# Helices Against a PemK/MazF Toxin: Worked Substitutions in a Minibinder

The target is a type II toxin-antitoxin system PemK/MazF family toxin from Lactobacillaceae.

Target sequence: MVTPKQGDLIFIDAEPHAGHEEVGHRPQSGHIRRPMVVLSNDGYNQAMGMIIGMPITSKVKHDHRIYVPVDDHASGISGSIITFQLPNYDFDARHGEIAGHVSASMLNELISRAKTIF

Starting minibinder, the first template: MSKYKEPTKEEYAKMNEFTDSIVEIVETTGLSPEKARDKLLSTLNPKELKVFKLMQLIIHEVL

Backbone model:
């Protein structure tokens, strides 16, 4: 079992078919992968099997009150981090994959943004 | 310190709806993220507000 760490850049299966809407059924579409940055701490991720993170859109976004640019050459993840979307996902159920890690300064900024609004 | 209880599946789904709504409000109205959060809060019934408060507790404890 692979457990992500705080600040990891990950890929997960895209909603809309996460198990929140289905009783006794599983979605069949699992080919769309969405990048995210993990913000939940290592203890939460390990103990719960869940992560809280911010999704990344490949589109260029200009409203820097919401969007923080990311360009991680090692993983190839680039785009805009959506800093006030904080979904809580089952990492294993969404077939999560660790692809990279953000800088410490970026991680601190993302956490600060979330805690300021929530 | 006391720990929160694990949210139900329904509560997790509701929390995800809340965070999606804040971004949508900012983009459609031009309000600041703080004011968009306040606008969302003004629309919540008592049960939904309880779930929002649980989400706040989780975010502050685990991030």
């Amino acid at each position: 079992m692979v457990t992500p760490k705080q600040g990891d850049l990950i890929f997960i299966d895209a909603e809309p078919h996460a198990g929140h809407e289905e009783v006794g059924h599983r979605p069949q579409s699992g080919h769309i992968r969405r990048p995210m940055v993990v913000l939940s701490n290592d203890g939460y991720n390990q103990a719960m099997g869940m992560i809280i993170g911010m999704p990344i859109t490949s589109k260029v976004k200009h409203d820097h009150r919401i969007y923080v640019p990311v360009d991680d050459h090692a993983s190839g993840i680039s785009g805009s981090i959506i800093t006030f979307q904080l979904p809580n996902y089952d990492f294993d159920a969404r077939h999560g994959e660790i692809a990279g890690h953000v800088s410490a300064s970026m991680l601190n900024e993302l956490i600060s943004r979330a805690k300021t609004i929530f | 310190m006391s720990k929160y209880k694990e949210p139900t599946k329904e509560e997790y789904a509701k929390m995800n709806e809340f965070t999606d709504s804040i971004v949508e409000i900012v983009e459609t109205t031009g309000l600041s993220p703080e004011k968009a959060r306040d606008k969302l809060l003004s629309t919540l019934n008592p049960k939904e507000l309880k779930v929002f408060k649980l989400m706040q507790l989780i975010i502050h404890e685990v991030l």

Every structure and every effect described here is computed, with the effects judged from the predicted binding interface, and nothing has been measured.

## Helix 1 beside the target's Gln85–Asn88 stretch

What happens when N16Y and H60N are made together? In the template, binder Asn16 on helix 1 packs against target Pro87, and its side chain hydrogen-bonds to the backbone of target Asn88. Binder His60, on helix 3, packs against target Lys115 and Phe118.

Prediction: The double mutant is predicted to be deleterious, and the template is unchanged. Tyr16 now packs on Gln85 and Pro87 but has no hydrogen bond to Asn88, while Asn60 only grazes Lys115. A likely reason is that the smaller Asn60 covers less of Phe118 than His60 did, though the pair cannot be separated.

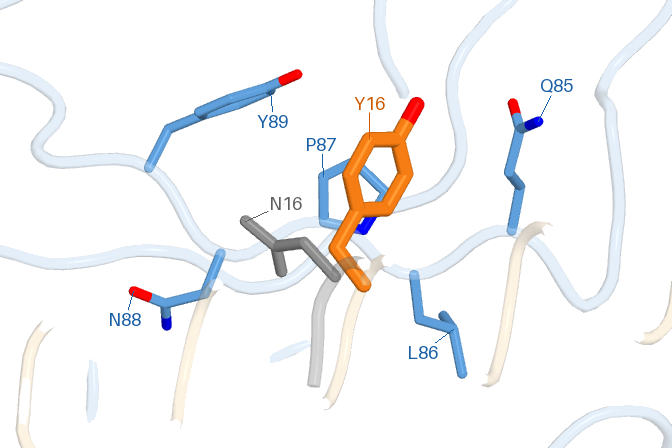
N16Y, with the old side chain in gray, the new one in orange, and target residues Gln85, Leu86, Pro87, Asn88 and Tyr89 in blue. Dashes in these pictures mark polar contacts in a single prediction; a bond that most other predictions lack is treated as absent in the text.

What do K5L and T19H do as a pair? Binder Lys5, in the N-terminal loop, has no steady contact with the target. Binder Thr19, on helix 1, packs on target Gln85, Leu86 and Phe118, and its side chain hydrogen-bonds to the backbone of Leu86.

Prediction: The pair is predicted to improve binding, and both substitutions enter the template. His19 keeps every contact that Thr19 had, and Leu5 still touches nothing steadily. Elsewhere, binder Tyr4 gains packing on target Tyr44 and Met48 and a hydrogen bond to the backbone of Tyr44, while Asn16 loses its firm hold on Pro87 and Asn88. The contacts at the two changed positions do not explain the gain.

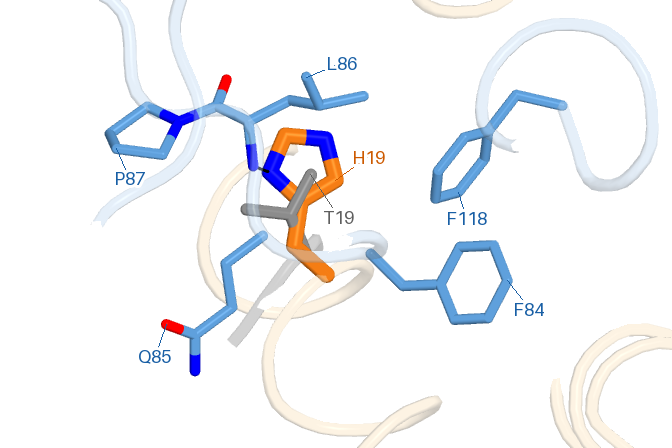
T19H, drawn with target residues Phe84, Gln85, Leu86, Pro87 and Phe118.

How does the new template respond to E6P, N16H, E27P and H60N at once? Binder Glu6 packs on target Met48, and Asn16 makes only slight contact with Leu86 and Pro87. Binder Glu27, on helix 1, packs on target Ile66 and Tyr67 and hydrogen-bonds to Tyr67. His60 packs on Lys115, and its side chain hydrogen-bonds to the backbone of Phe118.

Prediction: Predicted affinity falls sharply, and none of the four is kept. The computed complex is too uncertain for any new contact to be read. One plausible contributor is Pro27, since proline within a helix tends to disrupt it, but four simultaneous changes leave the blame unassigned.

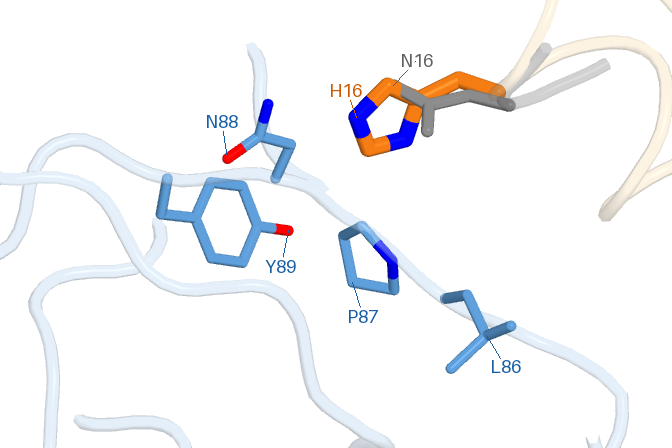
N16H, drawn with target residues Leu86, Pro87, Asn88 and Tyr89.

## Helix 3 over Phe118

Can the neighbors on helix 3 take larger aromatic side chains, as in I58F with I59W? Binder Ile58 lies at the edge of contact with target Ile52. Binder Ile59 packs on target Leu86 and Phe118.

Prediction: This mutant is predicted to be strongly deleterious, so the template keeps both isoleucines. No trustworthy placement of the binder emerges, and the fate of the old contacts is unknown. Both new side chains are much bulkier than isoleucine, so crowding is a reasonable inference, without showing which one matters more.

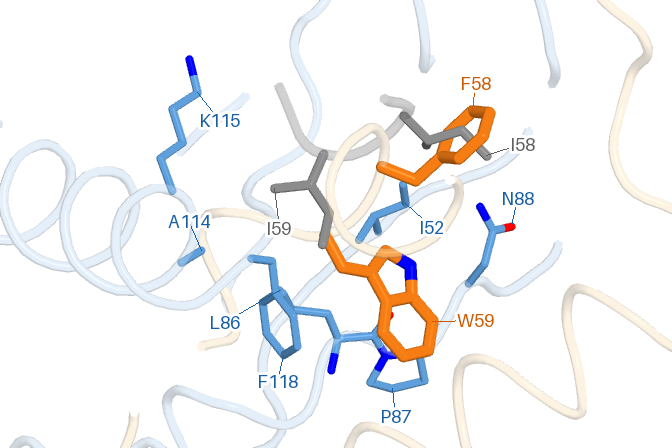
I59W and I58F, laid onto the earlier design's pose, with target residues Ile52, Leu86, Pro87, Asn88, Ala114, Lys115 and Phe118.

What if the changes are milder, F52Y and I59V? Binder Phe52, on helix 3, packs on target Phe118. Ile59 packs on Leu86 and Phe118, as before.

Prediction: The mutant is probably deleterious, a less certain call than the others so far, and the template stands. Tyr52 has only marginal contact with target Ile117 and Phe118. Val59 packs on Ala114, Lys115 and Phe118 but no longer on Leu86, and His60 loses its hydrogen bond to the backbone of Phe118. Tyrosine's added hydroxyl may suit the greasy Phe118 less well than plain phenylalanine.

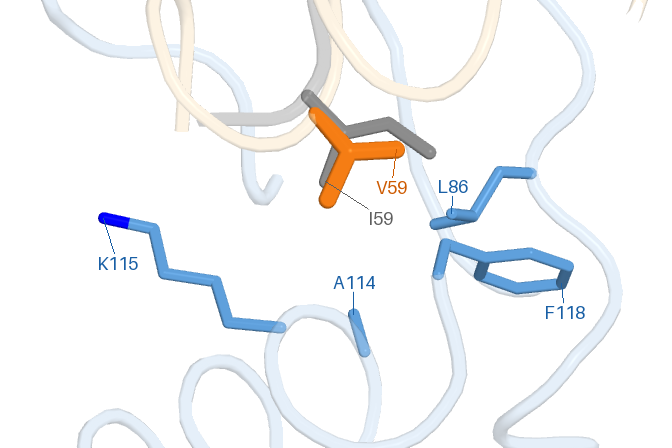
I59V, drawn with target residues Leu86, Ala114, Lys115 and Phe118.

## The N-terminal loop and helix 2

Do substitutions away from the target matter? Take P7A and K35E: binder Pro7 is in the N-terminal loop and Lys35 is on helix 2, and neither has a steady contact with the target.

Prediction: Predicted affinity is higher, and the template now carries Ala7 and Glu35. Neither new residue touches the target, and no other contact changes. K35E reverses a charge, but the contacts give no reason for the improvement.

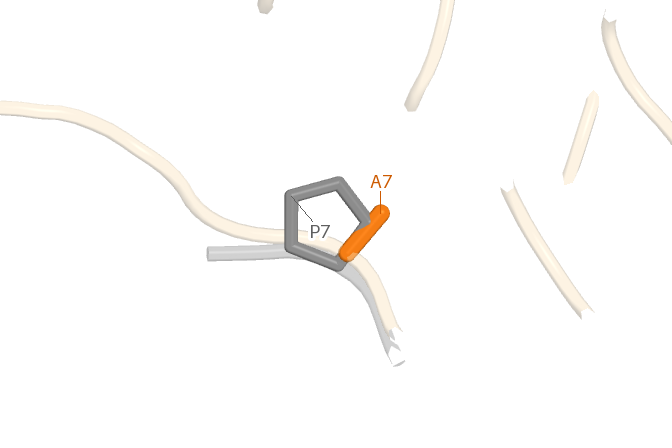
P7A, with no target residue close enough to be drawn.

What follows from K14L and E34I? Binder Lys14, on helix 1, makes no steady contact. Binder Glu34, on helix 2, packs on target Ile117.

Prediction: The pair is predicted to impair binding, and the template does not adopt it. Ile34 still packs on Ile117, and Leu14 still has no partner on the target. The one listed loss is elsewhere, where binder Val62 stops packing on target Ser40. That is thin evidence, and the contacts leave the result largely unexplained.

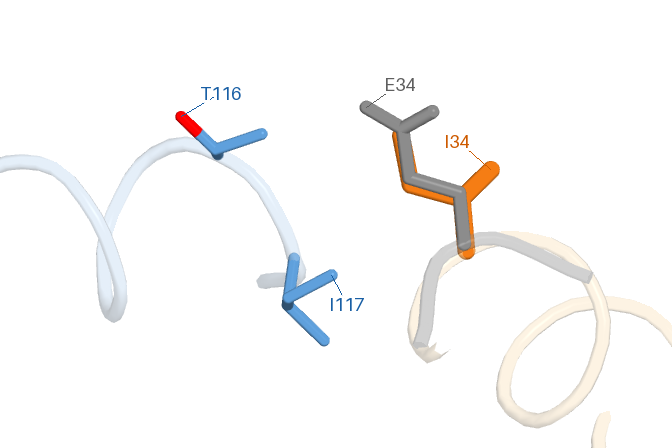
E34I, drawn with target residues Thr116 and Ile117.

## Positions 19 and 16 on helix 1

Suppose position 19 returns to threonine, in H19T with P46E. In the template, His19 packs on target Gln85, Leu86 and Phe118 and hydrogen-bonds through its side chain to the backbone of Leu86. Binder Pro46, at helix 3, has no steady contact.

Prediction: The mutant is predicted to be deleterious, leaving His19 and Pro46 in place. Thr19 packs on Gln85 and Phe118 but loses both its packing and its hydrogen bond to Leu86. Glu46 touches nothing, and Ile59 also leaves Leu86. The smaller threonine probably reaches less of this surface, although P46E might contribute too.

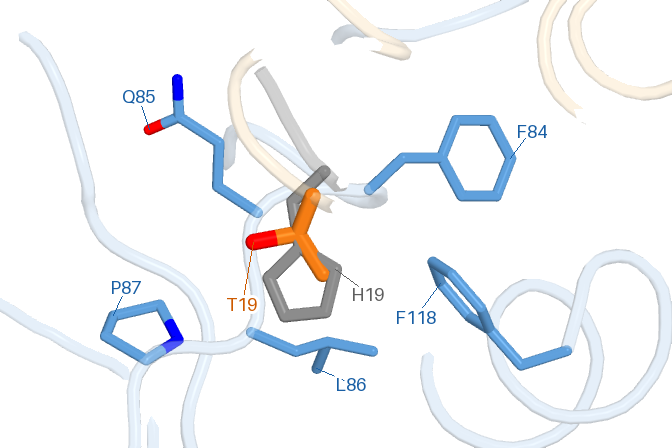
H19T, drawn with target residues Phe84, Gln85, Leu86, Pro87 and Phe118.

How are E6Y and N16M tolerated together? Glu6 packs on target Met48, and Asn16 packs on target Pro87.

Prediction: Predicted affinity is lower, and the template retains Glu6 and Asn16. Met16 still packs on Pro87, whereas Tyr6 has no steady contact at all. The lost packing on Met48 may be part of the cause, but the two substitutions were never modelled apart.

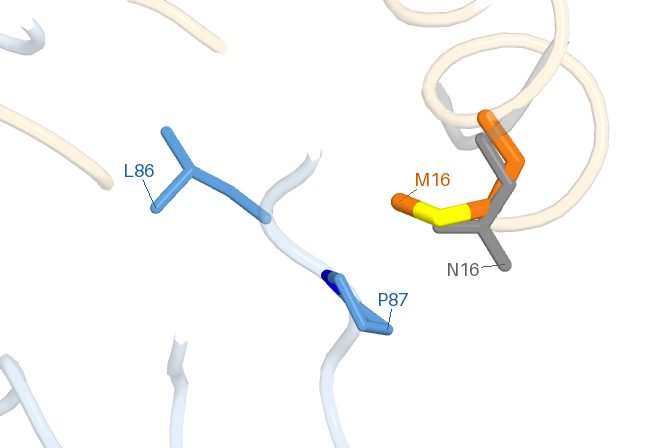
N16M, drawn with target residues Leu86 and Pro87.

## Contacts with Arg65, Gln85 and Ile117

What is the effect of L31K with R37H? The backbone of binder Leu31, in the loop before helix 2, hydrogen-bonds to target Arg65. Binder Arg37, on helix 2, packs on target Ile117, and its side chain hydrogen-bonds to that residue's backbone.

Prediction: A large drop in predicted affinity follows, and the template is left alone. His37 retains both kinds of contact with Ile117. Lys31, by contrast, has only a faint contact with Arg65. Placing one positive charge near another is a likely drawback, though R37H cannot be cleared.

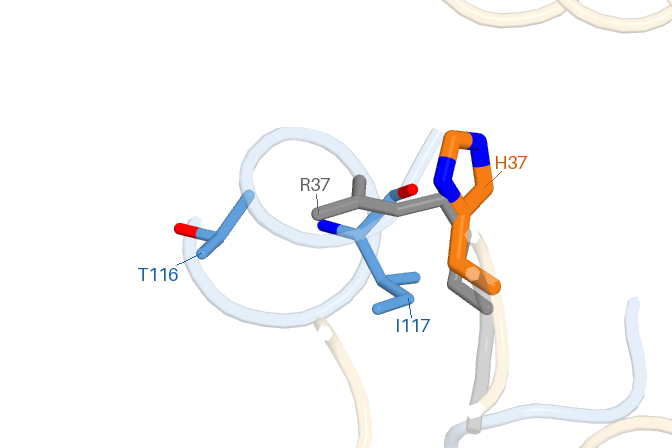
R37H, drawn with target residues Thr116 and Ile117.

Can D20Q and G30D be accommodated? Binder Asp20, on helix 1, hydrogen-bonds to target Gln85. The backbone of binder Gly30, in the loop between helices 1 and 2, hydrogen-bonds to target Arg65.

Prediction: Together they are predicted to impair binding, and neither is carried forward. Gln20 only skims target His17 and Gln85, and Asp30 makes no steady contact. The loss of two polar contacts fits the result, but their separate shares are unknown.

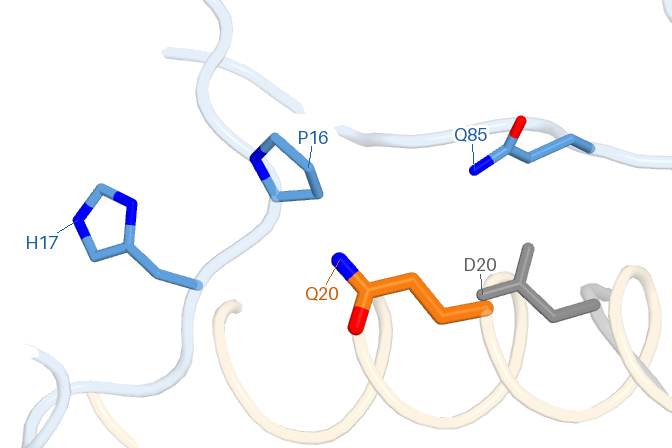
D20Q, drawn with target residues Pro16, His17 and Gln85.

What do P33A and E34L do at the start of helix 2? Binder Pro33 packs on target Arg65, Phe84 and Ile117, and Glu34 packs on Ile117.

Prediction: The mutant is predicted to be strongly deleterious, so Pro33 and Glu34 remain. Ala33 still packs on Phe84 and Ile117 but not on Arg65, while Leu34 keeps Ile117. Alanine is smaller than proline and probably covers less of the target, yet this modest contact change hardly accounts for so large a fall.

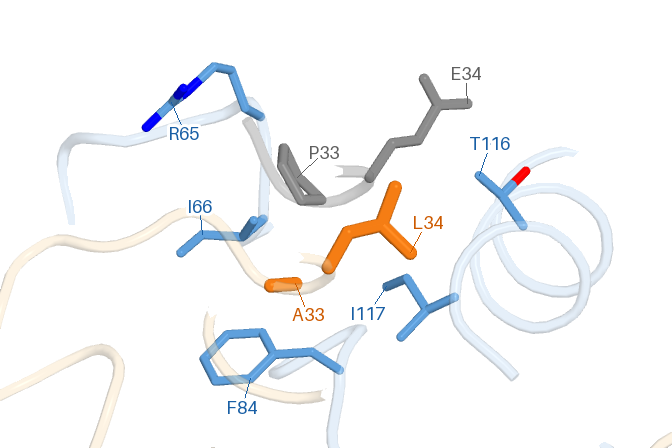
P33A and E34L, drawn with target residues Arg65, Ile66, Phe84, Thr116 and Ile117.

## Helix 2 with the outward positions of helices 1 and 3

The pair K14L and E34I was modelled earlier on this same template. What changes when E24D and L57E join it? Glu34 packs on Ile117, while binder Lys14, Glu24 and Leu57 all lack steady contacts.

Prediction: The four-fold mutant is predicted to be beneficial, and all four substitutions enter the template. Ile34 makes only light contact with Thr116 and Ile117, and the other three new residues touch nothing. Tyr12 gains packing on Met48, while Tyr4 gives up Gly43, Ala47 and its hydrogen bond to the backbone of Tyr44. The earlier pair was predicted to be harmful, so adding E24D and L57E reverses the outcome, for reasons the contacts do not reveal.

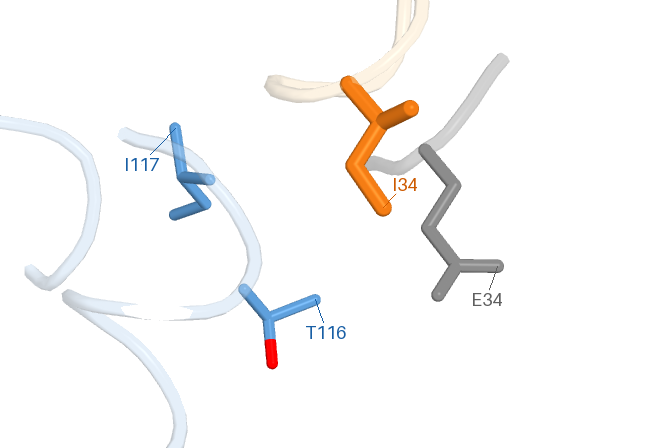
E34I, drawn with target residues Thr116 and Ile117.

## The Tyr44–Met48 patch, Phe118 and the C-terminal end

Are Y4L and Q56L acceptable? Binder Tyr4 packs on target Tyr44 and Met48. Binder Gln56, on helix 3, packs on target Phe118, and its side chain hydrogen-bonds to the backbone of Phe118.

Prediction: Predicted affinity falls, and the template keeps Tyr4 and Gln56. Leu4 holds Met48 but not Tyr44. Leu56 still packs on Phe118 without the hydrogen bond, which a leucine side chain cannot make. That loss may contribute, as may the weaker contact at position 4.

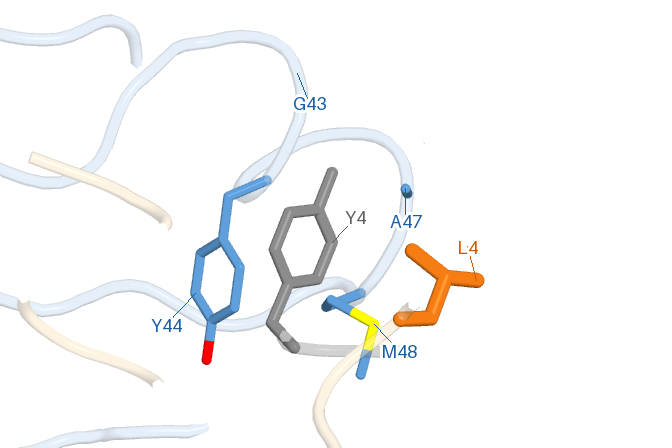
Y4L, drawn with target residues Gly43, Tyr44, Ala47 and Met48.

What becomes of the interface with Y12T and H19R? Binder Tyr12, on helix 1, packs on target Met48. His19 still packs on Gln85, Leu86 and Phe118 and hydrogen-bonds to the backbone of Leu86.

Prediction: This mutant is predicted to impair binding severely, and the template does not change. Thr12 has no steady contact. Arg19 packs on Phe84, Leu86 and Phe118, and its hydrogen bond moves to the backbone of Phe84. Binder Val23 and Val26 also lose packing, on Gln85 and Phe84 respectively. Threonine is probably too small to replace Tyr12 on Met48, but H19R shares the responsibility.

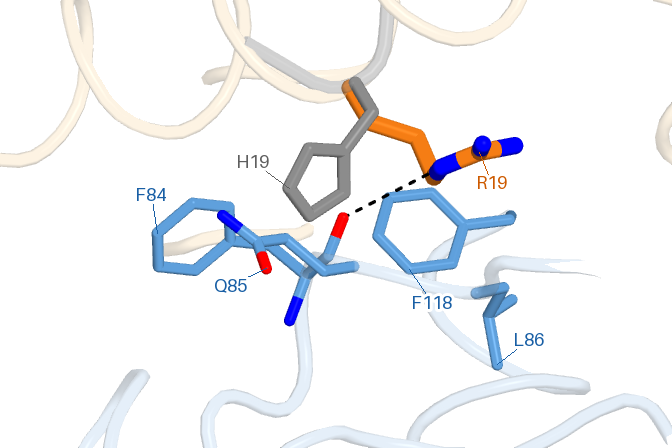
H19R, with the old binder laid onto the new pose and target residues Phe84, Gln85, Leu86 and Phe118.

Would a larger aromatic ring serve at position 19, in H19W with E27Y? His19 has the same contacts as before. Glu27 no longer has any steady contact in this template.

Prediction: The mutant is predicted to be deleterious, and both original residues stay. Trp19 packs on Leu86 and Phe118 but loses Gln85 and the hydrogen bond. Tyr27 gains packing on Phe84 and a hydrogen bond to Gln85, while Met55 and Ile59 lose Phe118. Tryptophan's bulk may disturb the packing around Phe118, though E27Y could also play a part.

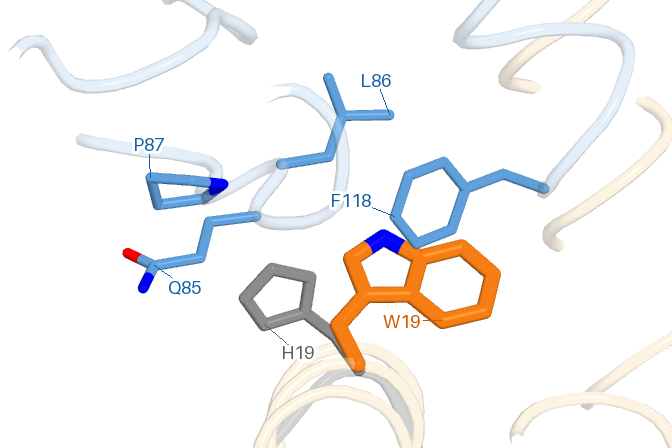
H19W, drawn with target residues Gln85, Leu86, Pro87 and Phe118.

What happens with E27R and L63N? Glu27 has no steady contact, and binder Leu63, at the C-terminal end, packs on target Leu39.

Prediction: Predicted affinity is far lower, and neither substitution is retained. The modelled complex is not reliable enough to show new contacts. Polar asparagine is a poorer match than leucine for the greasy Leu39, which may matter, but E27R also reverses a charge.

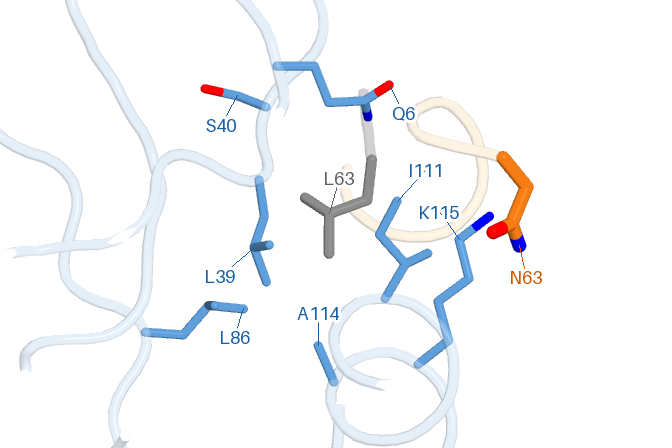
L63N, laid onto the earlier design's pose, with target residues Gln6, Leu39, Ser40, Leu86, Ile111, Ala114 and Lys115.

How does a small acidic residue fare at position 19, in H19D with L5V? Binder Leu5 makes only slight contact with target Met48, and His19 holds its usual contacts with Gln85, Leu86 and Phe118.

Prediction: The pair is predicted to be deleterious, and the template stays put. Asp19 keeps Gln85, Leu86 and the backbone hydrogen bond and adds Pro87, but it loses Phe118. Val5 behaves like Leu5. Gln56 also loses its hydrogen bond to the backbone of Phe118. A charged side chain is a poor partner for phenylalanine, which probably contributes.

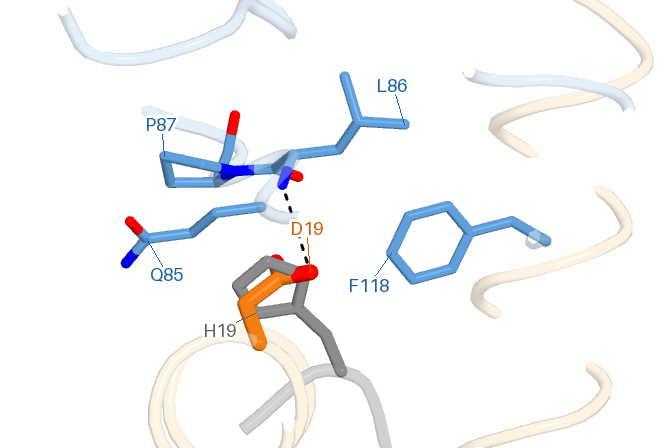
H19D, drawn with target residues Gln85, Leu86, Pro87 and Phe118.

## The best design

The best design overall is the template carrying K5L, P7A, K14L, T19H, E24D, E34I, K35E and L57E, with a predicted affinity far higher than the starting design's.

Best design: MSKYLEATKEEYALMNEFHDSIVDIVETTGLSPIEARDKLLSTLNPKELKVFKLMQEIIHEVL

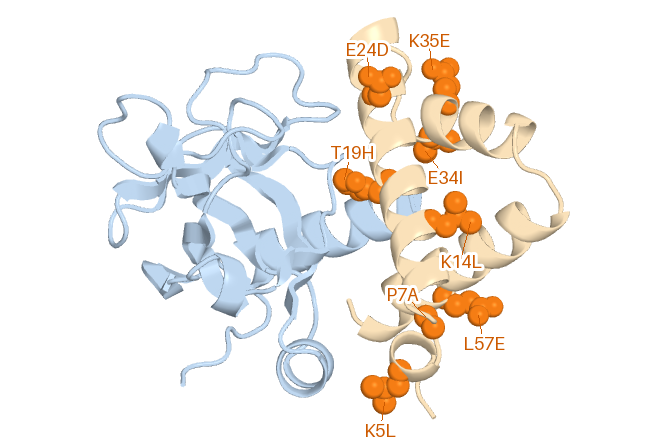
The whole final complex, with the target in pale blue, the binder in pale orange, and the side chains that differ from the start as orange spheres.

## What this target wants from a binder

Target Phe118 is the hub. In the best design, His19, Ile22, Met55, Gln56 and Ile59 all pack on it, and the predictions favor keeping this mostly greasy cluster. At position 19 they favor histidine, which combines packing on Gln85, Leu86 and Phe118 with a hydrogen bond to the backbone of Leu86. Mutants with threonine, arginine, tryptophan or aspartate there all rank lower, though each carries a second substitution. At position 59, isoleucine is the safest choice: the mutant with tryptophan fares far worse, and the one with valine probably worse. Gln56 offers both packing and a hydrogen bond.

Around this hub, Val23, Val26 and Pro33 cover Phe84 and its neighbors, and Arg37 hydrogen-bonds to the backbone of Ile117. Tyr4 and Tyr12 suit the Tyr44–Met48 patch, where smaller replacements appear only in weaker mutants. At the C-terminal end, Val62 pairs with Asn41 through its backbone, and Leu63 supplies a greasy contact for Leu39. Ile22, Val23, Val26, Met55 and Val62 were never varied, so their value is inferred from contacts alone.

The predictions advise against proline within helix 1, bulky aromatics at positions 58 and 59, and added positive charge near Arg65, with the caution that all of these were modelled in combination. Asn16 is also best left alone, since tyrosine, histidine and methionine there all occur in weaker mutants. Residues that never touch the target still matter: both P7A with K35E and the four-fold mutant are predicted to help without better contacts at the changed positions. Such sites are worth varying, but in combinations, because K14L with E34I is predicted to help only alongside E24D and L57E.